# Mutating a minibinder against a DUF1735 protein

The binder covers a face of β-strands, the loops beside them and part of a helical segment near the target's N terminus. The target is a DUF1735 domain-containing protein from Bacteroidota, possibly just one domain of it.

Target: MTVFRRRFHYLLLVGALLLAGCDSSSSGGDTIFLNHELTEDISGSPITLAFSADEVTTGRLQDITCNCELDVADFLDVQGFSKSDIVSARLEAADIVMLFPVNENVDFLDQAILKLTAPGISPTEVANTSSFPSSRTGSMNVLPNRDIASFLDRPTFGLILQIDPATLRAGQNYQMSLVLTMRLEVSGL

Starting binder, 94 residues: MSRRDKEALEEAIEEFIENNDDIIEYDEGYLTLLSANPIDDDPNKYEAVVHVFYEDEDYIENVILFLIATKQPDGTFEVEEDDPRHRRRFRNPR

Modelled complex:
Amino acid sequence: MTVFRRRFHYLLLVGALLLAGCDSSSSGGDTIFLNHELTEDISGSPITLAFSADEVTTGRLQDITCNCELDVADFLDVQGFSKSDIVSARLEAADIVMLFPVNENVDFLDQAILKLTAPGISPTEVANTSSFPSSRTGSMNVLPNRDIASFLDRPTFGLILQIDPATLRAGQNYQMSLVLTMRLEVSGL
Amino acid sequence: MSRRDKEALEEAIEEFIENNDDIIEYDEGYLTLLSANPIDDDPNKYEAVVHVFYEDEDYIENVILFLIATKQPDGTFEVEEDDPRHRRRFRNPR
């Protein structure tokens, strides 16, 4: 019997994640590191940044605000932690994914700057790029010394993607997603 | 896309990944349907953008897929990868 491909479910990976976390590092005390791929908001909807070509000007940086509320509490709960256990956090990777139009590559952009937002915190740059391939996806350069724990400690946090389009198709709606890879340092058992 | 169609599409994508060993080497992981948009002015034809995530003790692996999904008369989907060169794969150490 081929038992290949049970459903893709998070429950089967929890034990392996905890063991790997314990092996990754120990610094300044009893902490472990957790990796989290953030692709969805708190409602389970994919992270989506949308705009119309009629609302955006080429050749200028302009803010696209995600209509999303982000949180890591559910991920931490599955791992046996709470947000109060976070010691530090950083972004490891940020990837832009073209969702719509279906025939569009990321190279219509000249620049992108990713910022985190939260009530009571100034918007903070965490990644940028001015290099876009002829591809449906593009990797951003993550700022290496940016602790984001304060954003993760809020009830929710948000995103702004500042973009500078080189070209836009008149009347076209655009949609992009982000895949965010985070590394969280947590204390406790 | 309706909830029923989304569920049928997700099932077809899981089957497609299961039947294509070169997409992900591991037999478990997380799948996220990032979008499914109509194409070619065909109400039964979609481009699905999919993220697949897997983590073991040594590595985190992510794959972004761009799939063509065609709704069949029975409400199921047939799924194919039109151009594997659009596939994005990256692997990071834990």

The strand face mixes nonpolar residues (V97, L99, V179) with acidic ones (E37, D95), and nearby loops carry V102 and R136. Every structure here is computed, as is every gain, loss or tie.

Each round mutates the reference, the best design so far. Mutated residues belong to the binder, and target residues are identified as such.

## Round 1: E47→M + F66→A

What happens when an acid turns nonpolar and a ring is removed?

Prediction: The variant is predicted to bind far worse, with no reliable pose. In the reference, E47 forms a salt bridge with target R136, and F66 lies against target V97, R136 and T137. Methionine lacks the charge and alanine the bulk, so either could contribute.

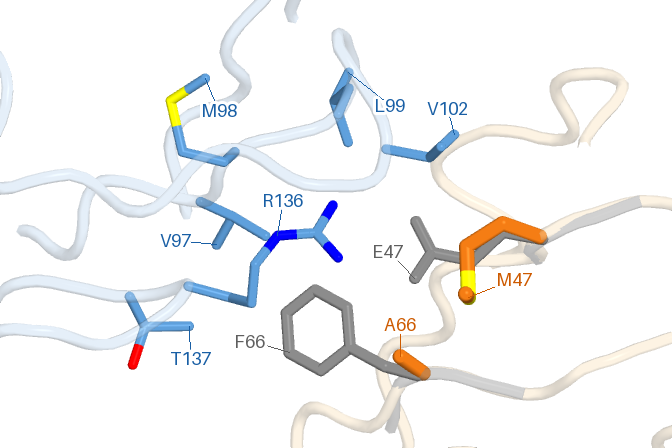
F66→A and E47→M, overlaid on the reference pose near target V97, V102 and R136, with old side chains gray, new ones orange and target residues blue. In every panel, a dashed line is a polar contact in that particular model; the text counts only contacts that most of the models share.

## Round 2: F66→K + H86→W

How do lysine and tryptophan fare here?

Prediction: The predicted effect is strongly negative, and the pose is uncertain. F66 and H86 both rest on target R136. Lysine may repel that arginine, while tryptophan may crowd it.

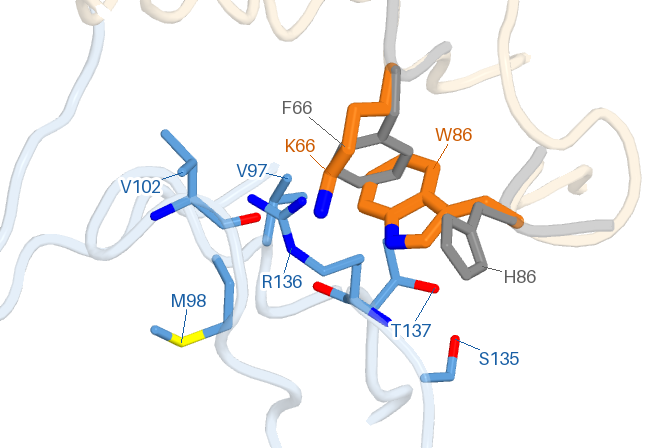
F66→K and H86→W, overlaid on the reference pose near target V97, R136 and T137.

## Round 3: E28→L + N62→H

Does this pair make a difference?

Prediction: Predicted binding is about the same, and the reference stays. Binder position 28 gives up target R6 and only grazes target H9 as the pose shifts. H62 preserves the hydrogen bond from N62 to target E37, perhaps explaining the tie.

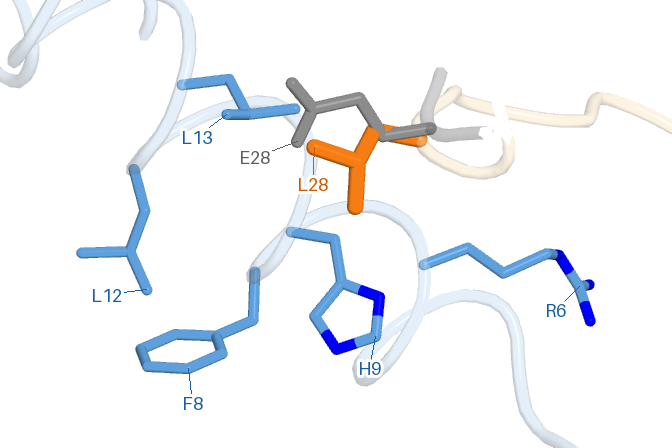
E28→L near target R6, H9 and L13.

## Round 4: Y54→K + F66→D

Can charges replace two aromatic rings?

Prediction: This design is predicted to bind far worse, and no dependable pose emerges. Y54 has no consistent target contact, though it may support the fold. Aspartate is a poor chemical substitute for F66 against target V97 and T137.

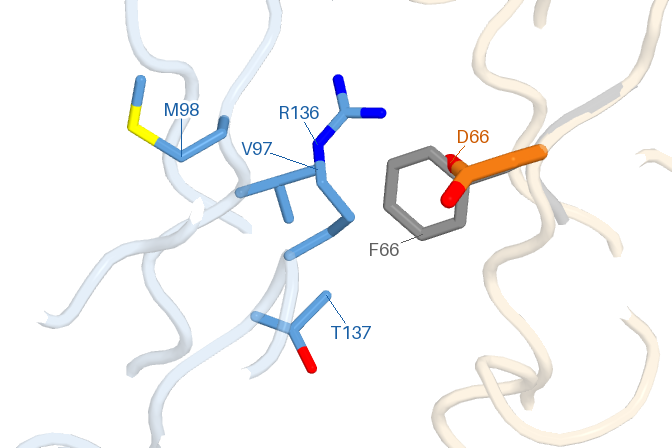
F66→D, overlaid on the reference pose near target V97, R136 and T137.

## Round 5: I17→E + S35→Y

What follows from a new helix charge and a larger strand residue?

Prediction: A large negative effect is predicted, with the pose unresolved. I17 only brushes target F4, while S35 sits against target L99. Tyrosine may not fit there, or glutamate may unsettle the binder's helix.

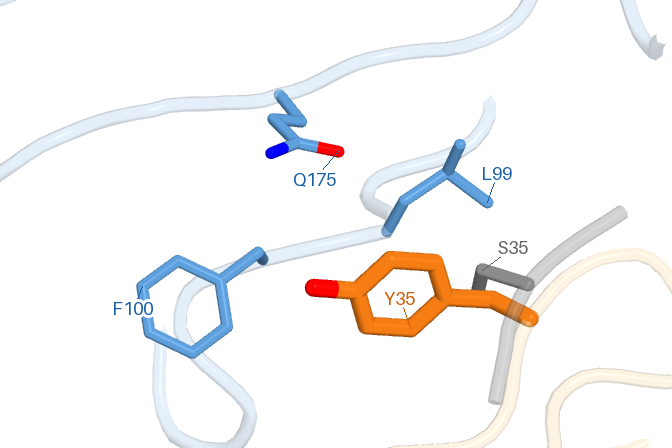
S35→Y near target L99 and F100.

## Round 6: I60→Y + F90→R

How does the strand face receive more polar side chains?

Prediction: The variant is predicted to bind far better and becomes the reference. F90 simply lies against target D95, whereas R90 forms a salt bridge with it, touches target A93 and replaces binder R88 in hydrogen bonding to target S139. Charge pairing plausibly helps.

Where I60 touches target N35 and E37, Y60 touches target N35 and T181. The pose shifts, and binder H51 gains a hydrogen bond to target E37. The two mutations' shares cannot be separated.

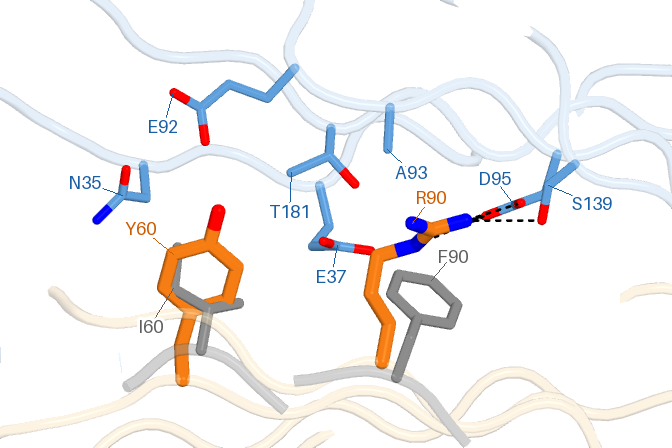
I60→Y and F90→R near target N35, E37, D95, S139 and T181.

## Round 7: I24→L + E28→Q

Do conservative loop swaps matter?

Prediction: The predicted effect is neutral, so neither is kept. Neither I24 nor L24 holds a target contact. Despite a shifted pose, Q28 only skims the region around target H9, much as E28 does.

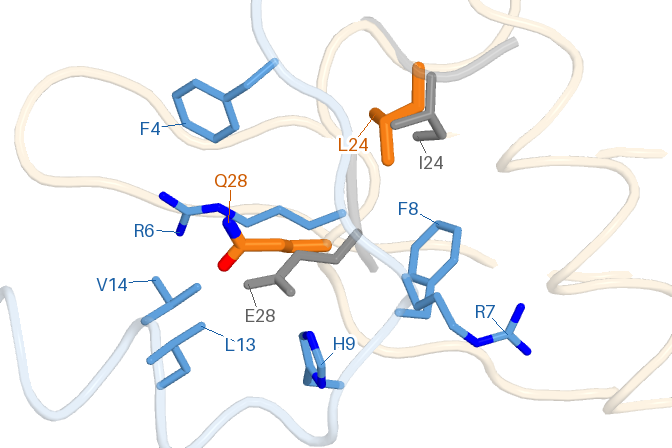
E28→Q and I24→L near target F4, R6 and H9.

## Round 8: Y30→M + F66→Q

Can flexible side chains stand in for rings?

Prediction: The design is predicted to bind worse. Y30 lies against target R6, R7 and Y10, contacts that M30 loses. Q66 keeps target R136 but loses T137. In the shifted pose, binder V49 and I64 also leave target L99 and T137, respectively, suggesting looser packing.

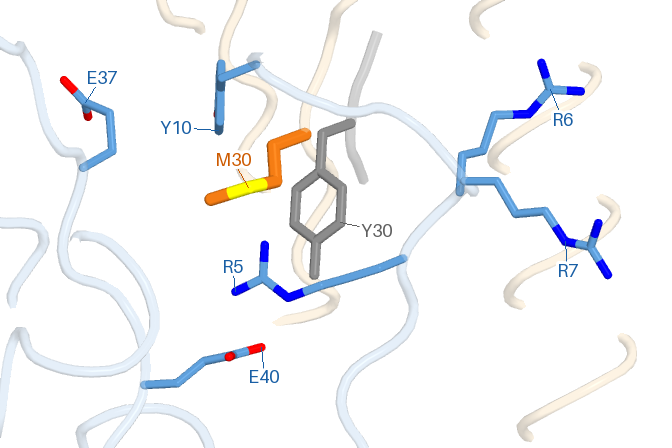
Y30→M near target R6, R7 and Y10.

## Round 9: E28→Q + L31→M

What does this pair do beside the target's helical segment?

Prediction: Little change in binding is predicted, and the reference stands. Q28 loses the faint contacts of E28, while M31 settles against target R6, which L31 merely grazes. Binder G29 adds a backbone hydrogen bond to target H9, with no evident net benefit.

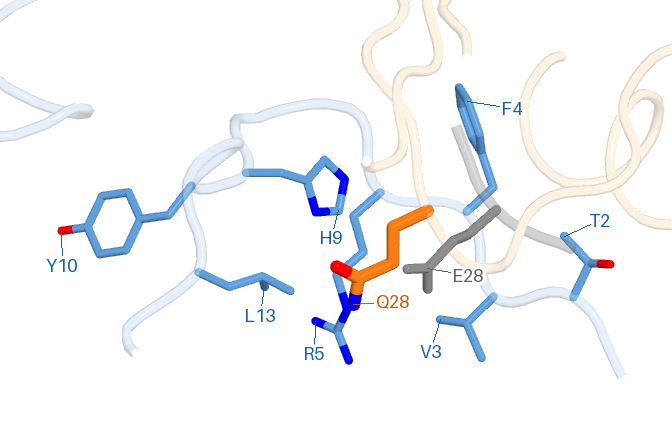
E28→Q near target F4, H9 and L13.

## Round 10: I24→A + R90→E

What if a loop residue shrinks and a charge reverses?

Prediction: The predicted effect is strongly negative. E90 loses the salt bridge to target D95 and the hydrogen bond to target S139, and now sets acid beside acid. Binder H51 also loses its hydrogen bond to target E37. Position 24 stays off the interface, so charge reversal is the likelier cause.

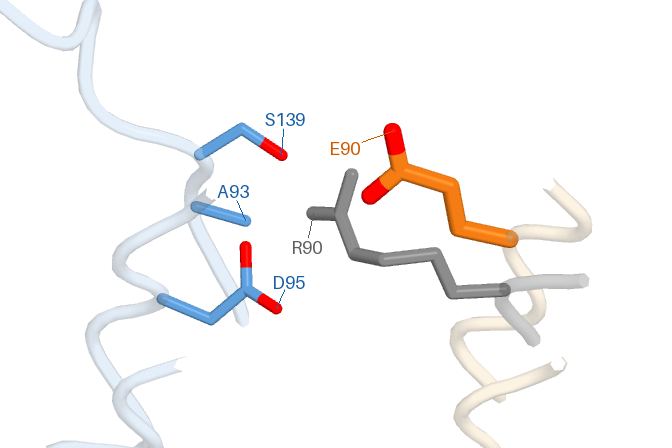
R90→E near target A93, D95 and S139.

## Round 11: D27→H + L34→Y

How do rings fare at two lightly engaged positions?

Prediction: The variant is predicted to bind worse. H27 loses the faint contacts of D27 with target M1 and T2. Y34 presses on target P46, L99 and S177, which L34 only brushes. However, the pose shifts, and binder Y30, T32 and S35 lose packing contacts. The ring may displace its neighbours.

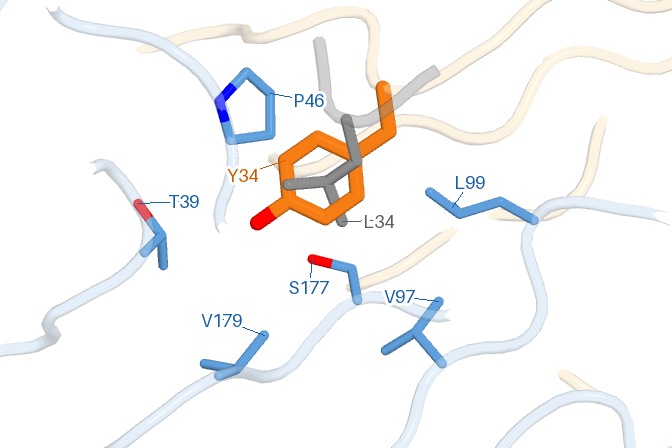
L34→Y near target P46, L99 and S177.

## Round 12: L34→E + E47→D

What comes of adding one acid and shortening another?

Prediction: A negative effect is predicted. Like E47, D47 touches target V102 and pairs with target R136. E34 brings charge near nonpolar target P46 and L99, possibly a costly placement. The pose moves and binder T32 leaves target E40, although binder D82 gains a salt bridge to target R136.

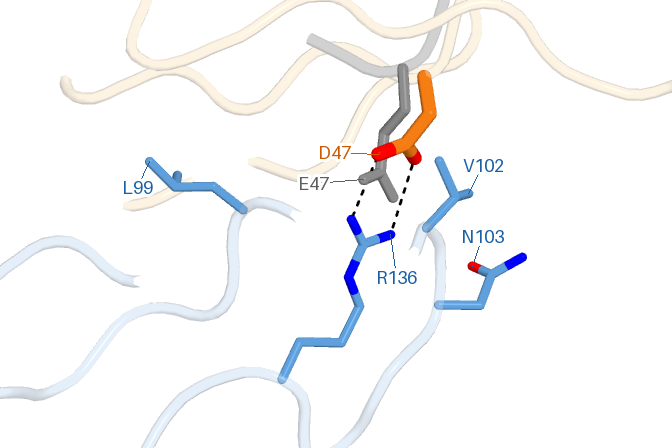
E47→D near target V102 and R136.

## Round 13: F53→N + H86→T

Can smaller polar residues replace these rings?

Prediction: The design is predicted to bind about equally well and is not adopted. N53 retains only a trace of the F53 contact with target E37, and T86 loses the H86 contact with target R136. Neither ring appears essential here.

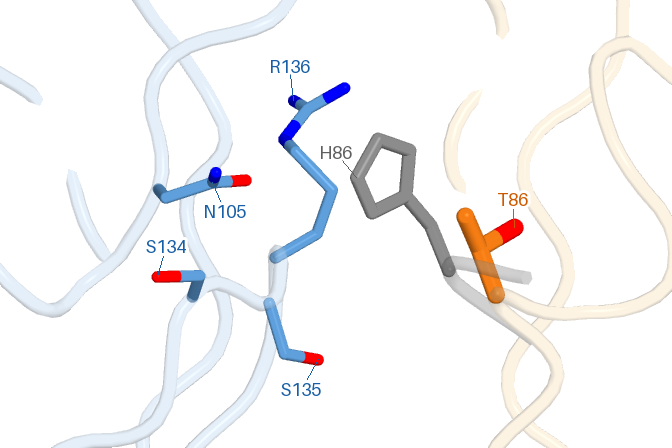
H86→T near target S135 and R136.

## Round 14: E55→Q + F66→D

What happens when one acid goes and another arrives?

Prediction: This variant is predicted to bind far worse. Q55 hydrogen bonds to the backbone of target N35, a residue E55 only grazes, and D66 forms a salt bridge with target R136. Yet the pose shifts, binder positions 64 and 66 lose target T137, and binder H86 loses target R136. The new bonds apparently cannot replace that packing.

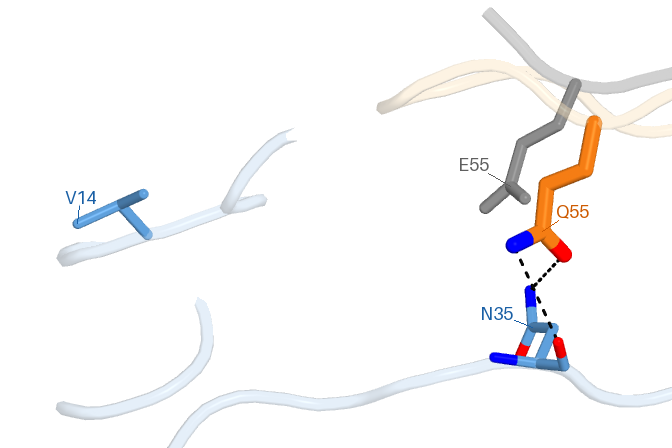
E55→Q near target V14 and N35.

## Round 15: E47→L + R85→W

How do the target's loops receive two hydrophobic residues?

Prediction: The predicted effect is positive, and this becomes the reference. L47 keeps the contact with target V102, a natural partner for leucine. It loses the salt bridge to target R136, which binder D82 now supplies.

R85 has no lasting target contact, but W85 lies against target S135 and hydrogen bonds to the backbone of target S134. Binder H86 adds a backbone hydrogen bond to target T137. Fuller coverage of this loop may explain the gain, though neither mutation is tested alone.

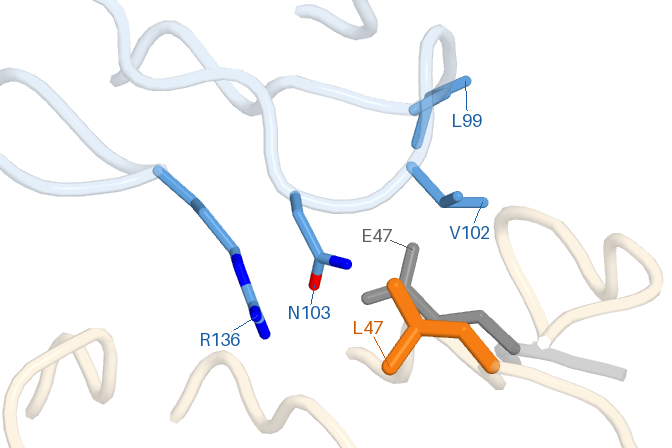
E47→L near target V102 and R136.

## Round 16: E15→P + V52→S

Do residues away from the interface matter?

Prediction: The design is predicted to bind worse. Neither position holds a target contact before or after, so contacts do not explain this. Proline can disrupt a helix and serine favors strands less than valine does, so the binder's fold may suffer.

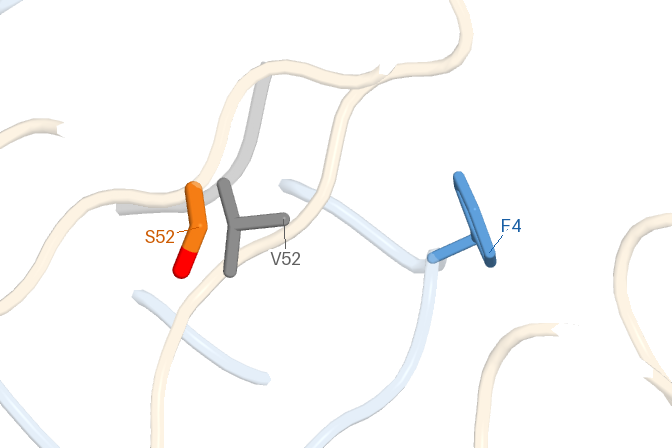
V52→S with target F4.

## Round 17: N37→L + F53→E

What does exchanging polar and nonpolar character do?

Prediction: The predicted effect is neutral, and neither mutation is kept. L37 trades a hydrogen bond to the backbone of target L99 for contact with target F100. Like F53, E53 touches target E37, despite their matching charges. Binder Y60 leaves target T181 and hydrogen bonds to target E37, perhaps compensating.

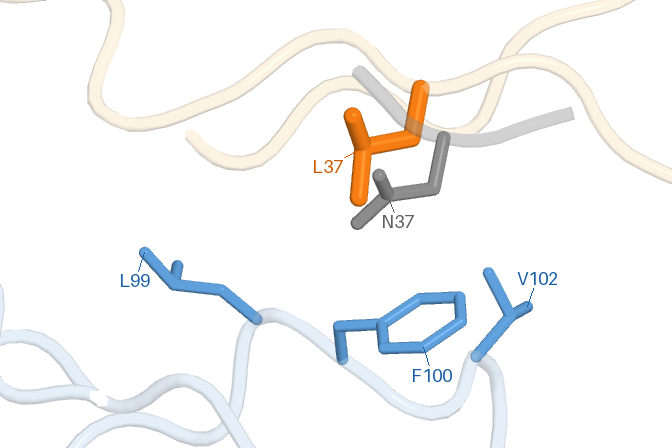
N37→L near target L99, F100 and V102.

## The final design

The best design comes from round 15 and carries E47→L + I60→Y + R85→W + F90→R. It is predicted to bind far better than the start, with a confidently modelled interface.

Final binder: MSRRDKEALEEAIEEFIENNDDIIEYDEGYLTLLSANPIDDDPNKYLAVVHVFYEDEDYYENVILFLIATKQPDGTFEVEEDDPWHRRRRRNPR

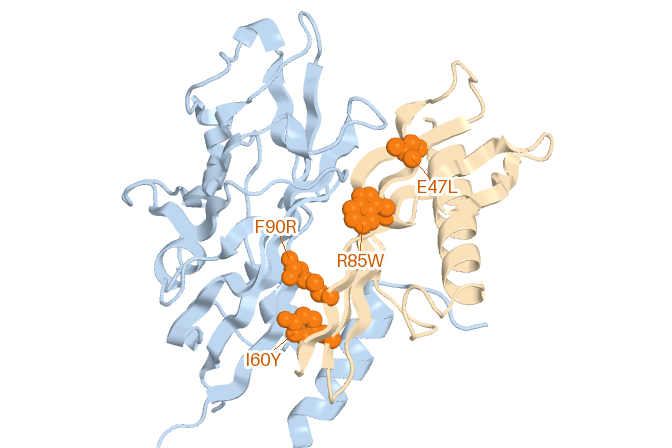
The final complex, with the target pale blue, the binder pale orange and side chains that differ from the start as orange spheres.

## What this target wants

Because the mutations come in pairs, preferences at single positions are inferences. The predictions favor a positive charge at binder position 90, joining binder R88 against target D95. They also favor retaining F66 beside binder I64, over target V97 and T137. Every variant replacing that ring is predicted to bind worse, even one gaining a salt bridge.

Around the target's loops, the favored combination is leucine at binder position 47 against V102, tryptophan at 85 against S134 and S135, and an acid at 82 for R136. Across the sheet, binder Y60 covers target N35 and T181, while binder H51 and N62 hydrogen bond to target E37. Binder Y30 meets target Y10, and the small binder residues S35 and V49 cover target L99.

Binder positions 28, 53 and 86 appear tolerant of some substitutions. The predictions discourage an acid at 90, small or polar replacements at 66 and, less certainly, tyrosine at 34 or 35, glutamate at 34, and mutations that may weaken the binder's own helix or strands.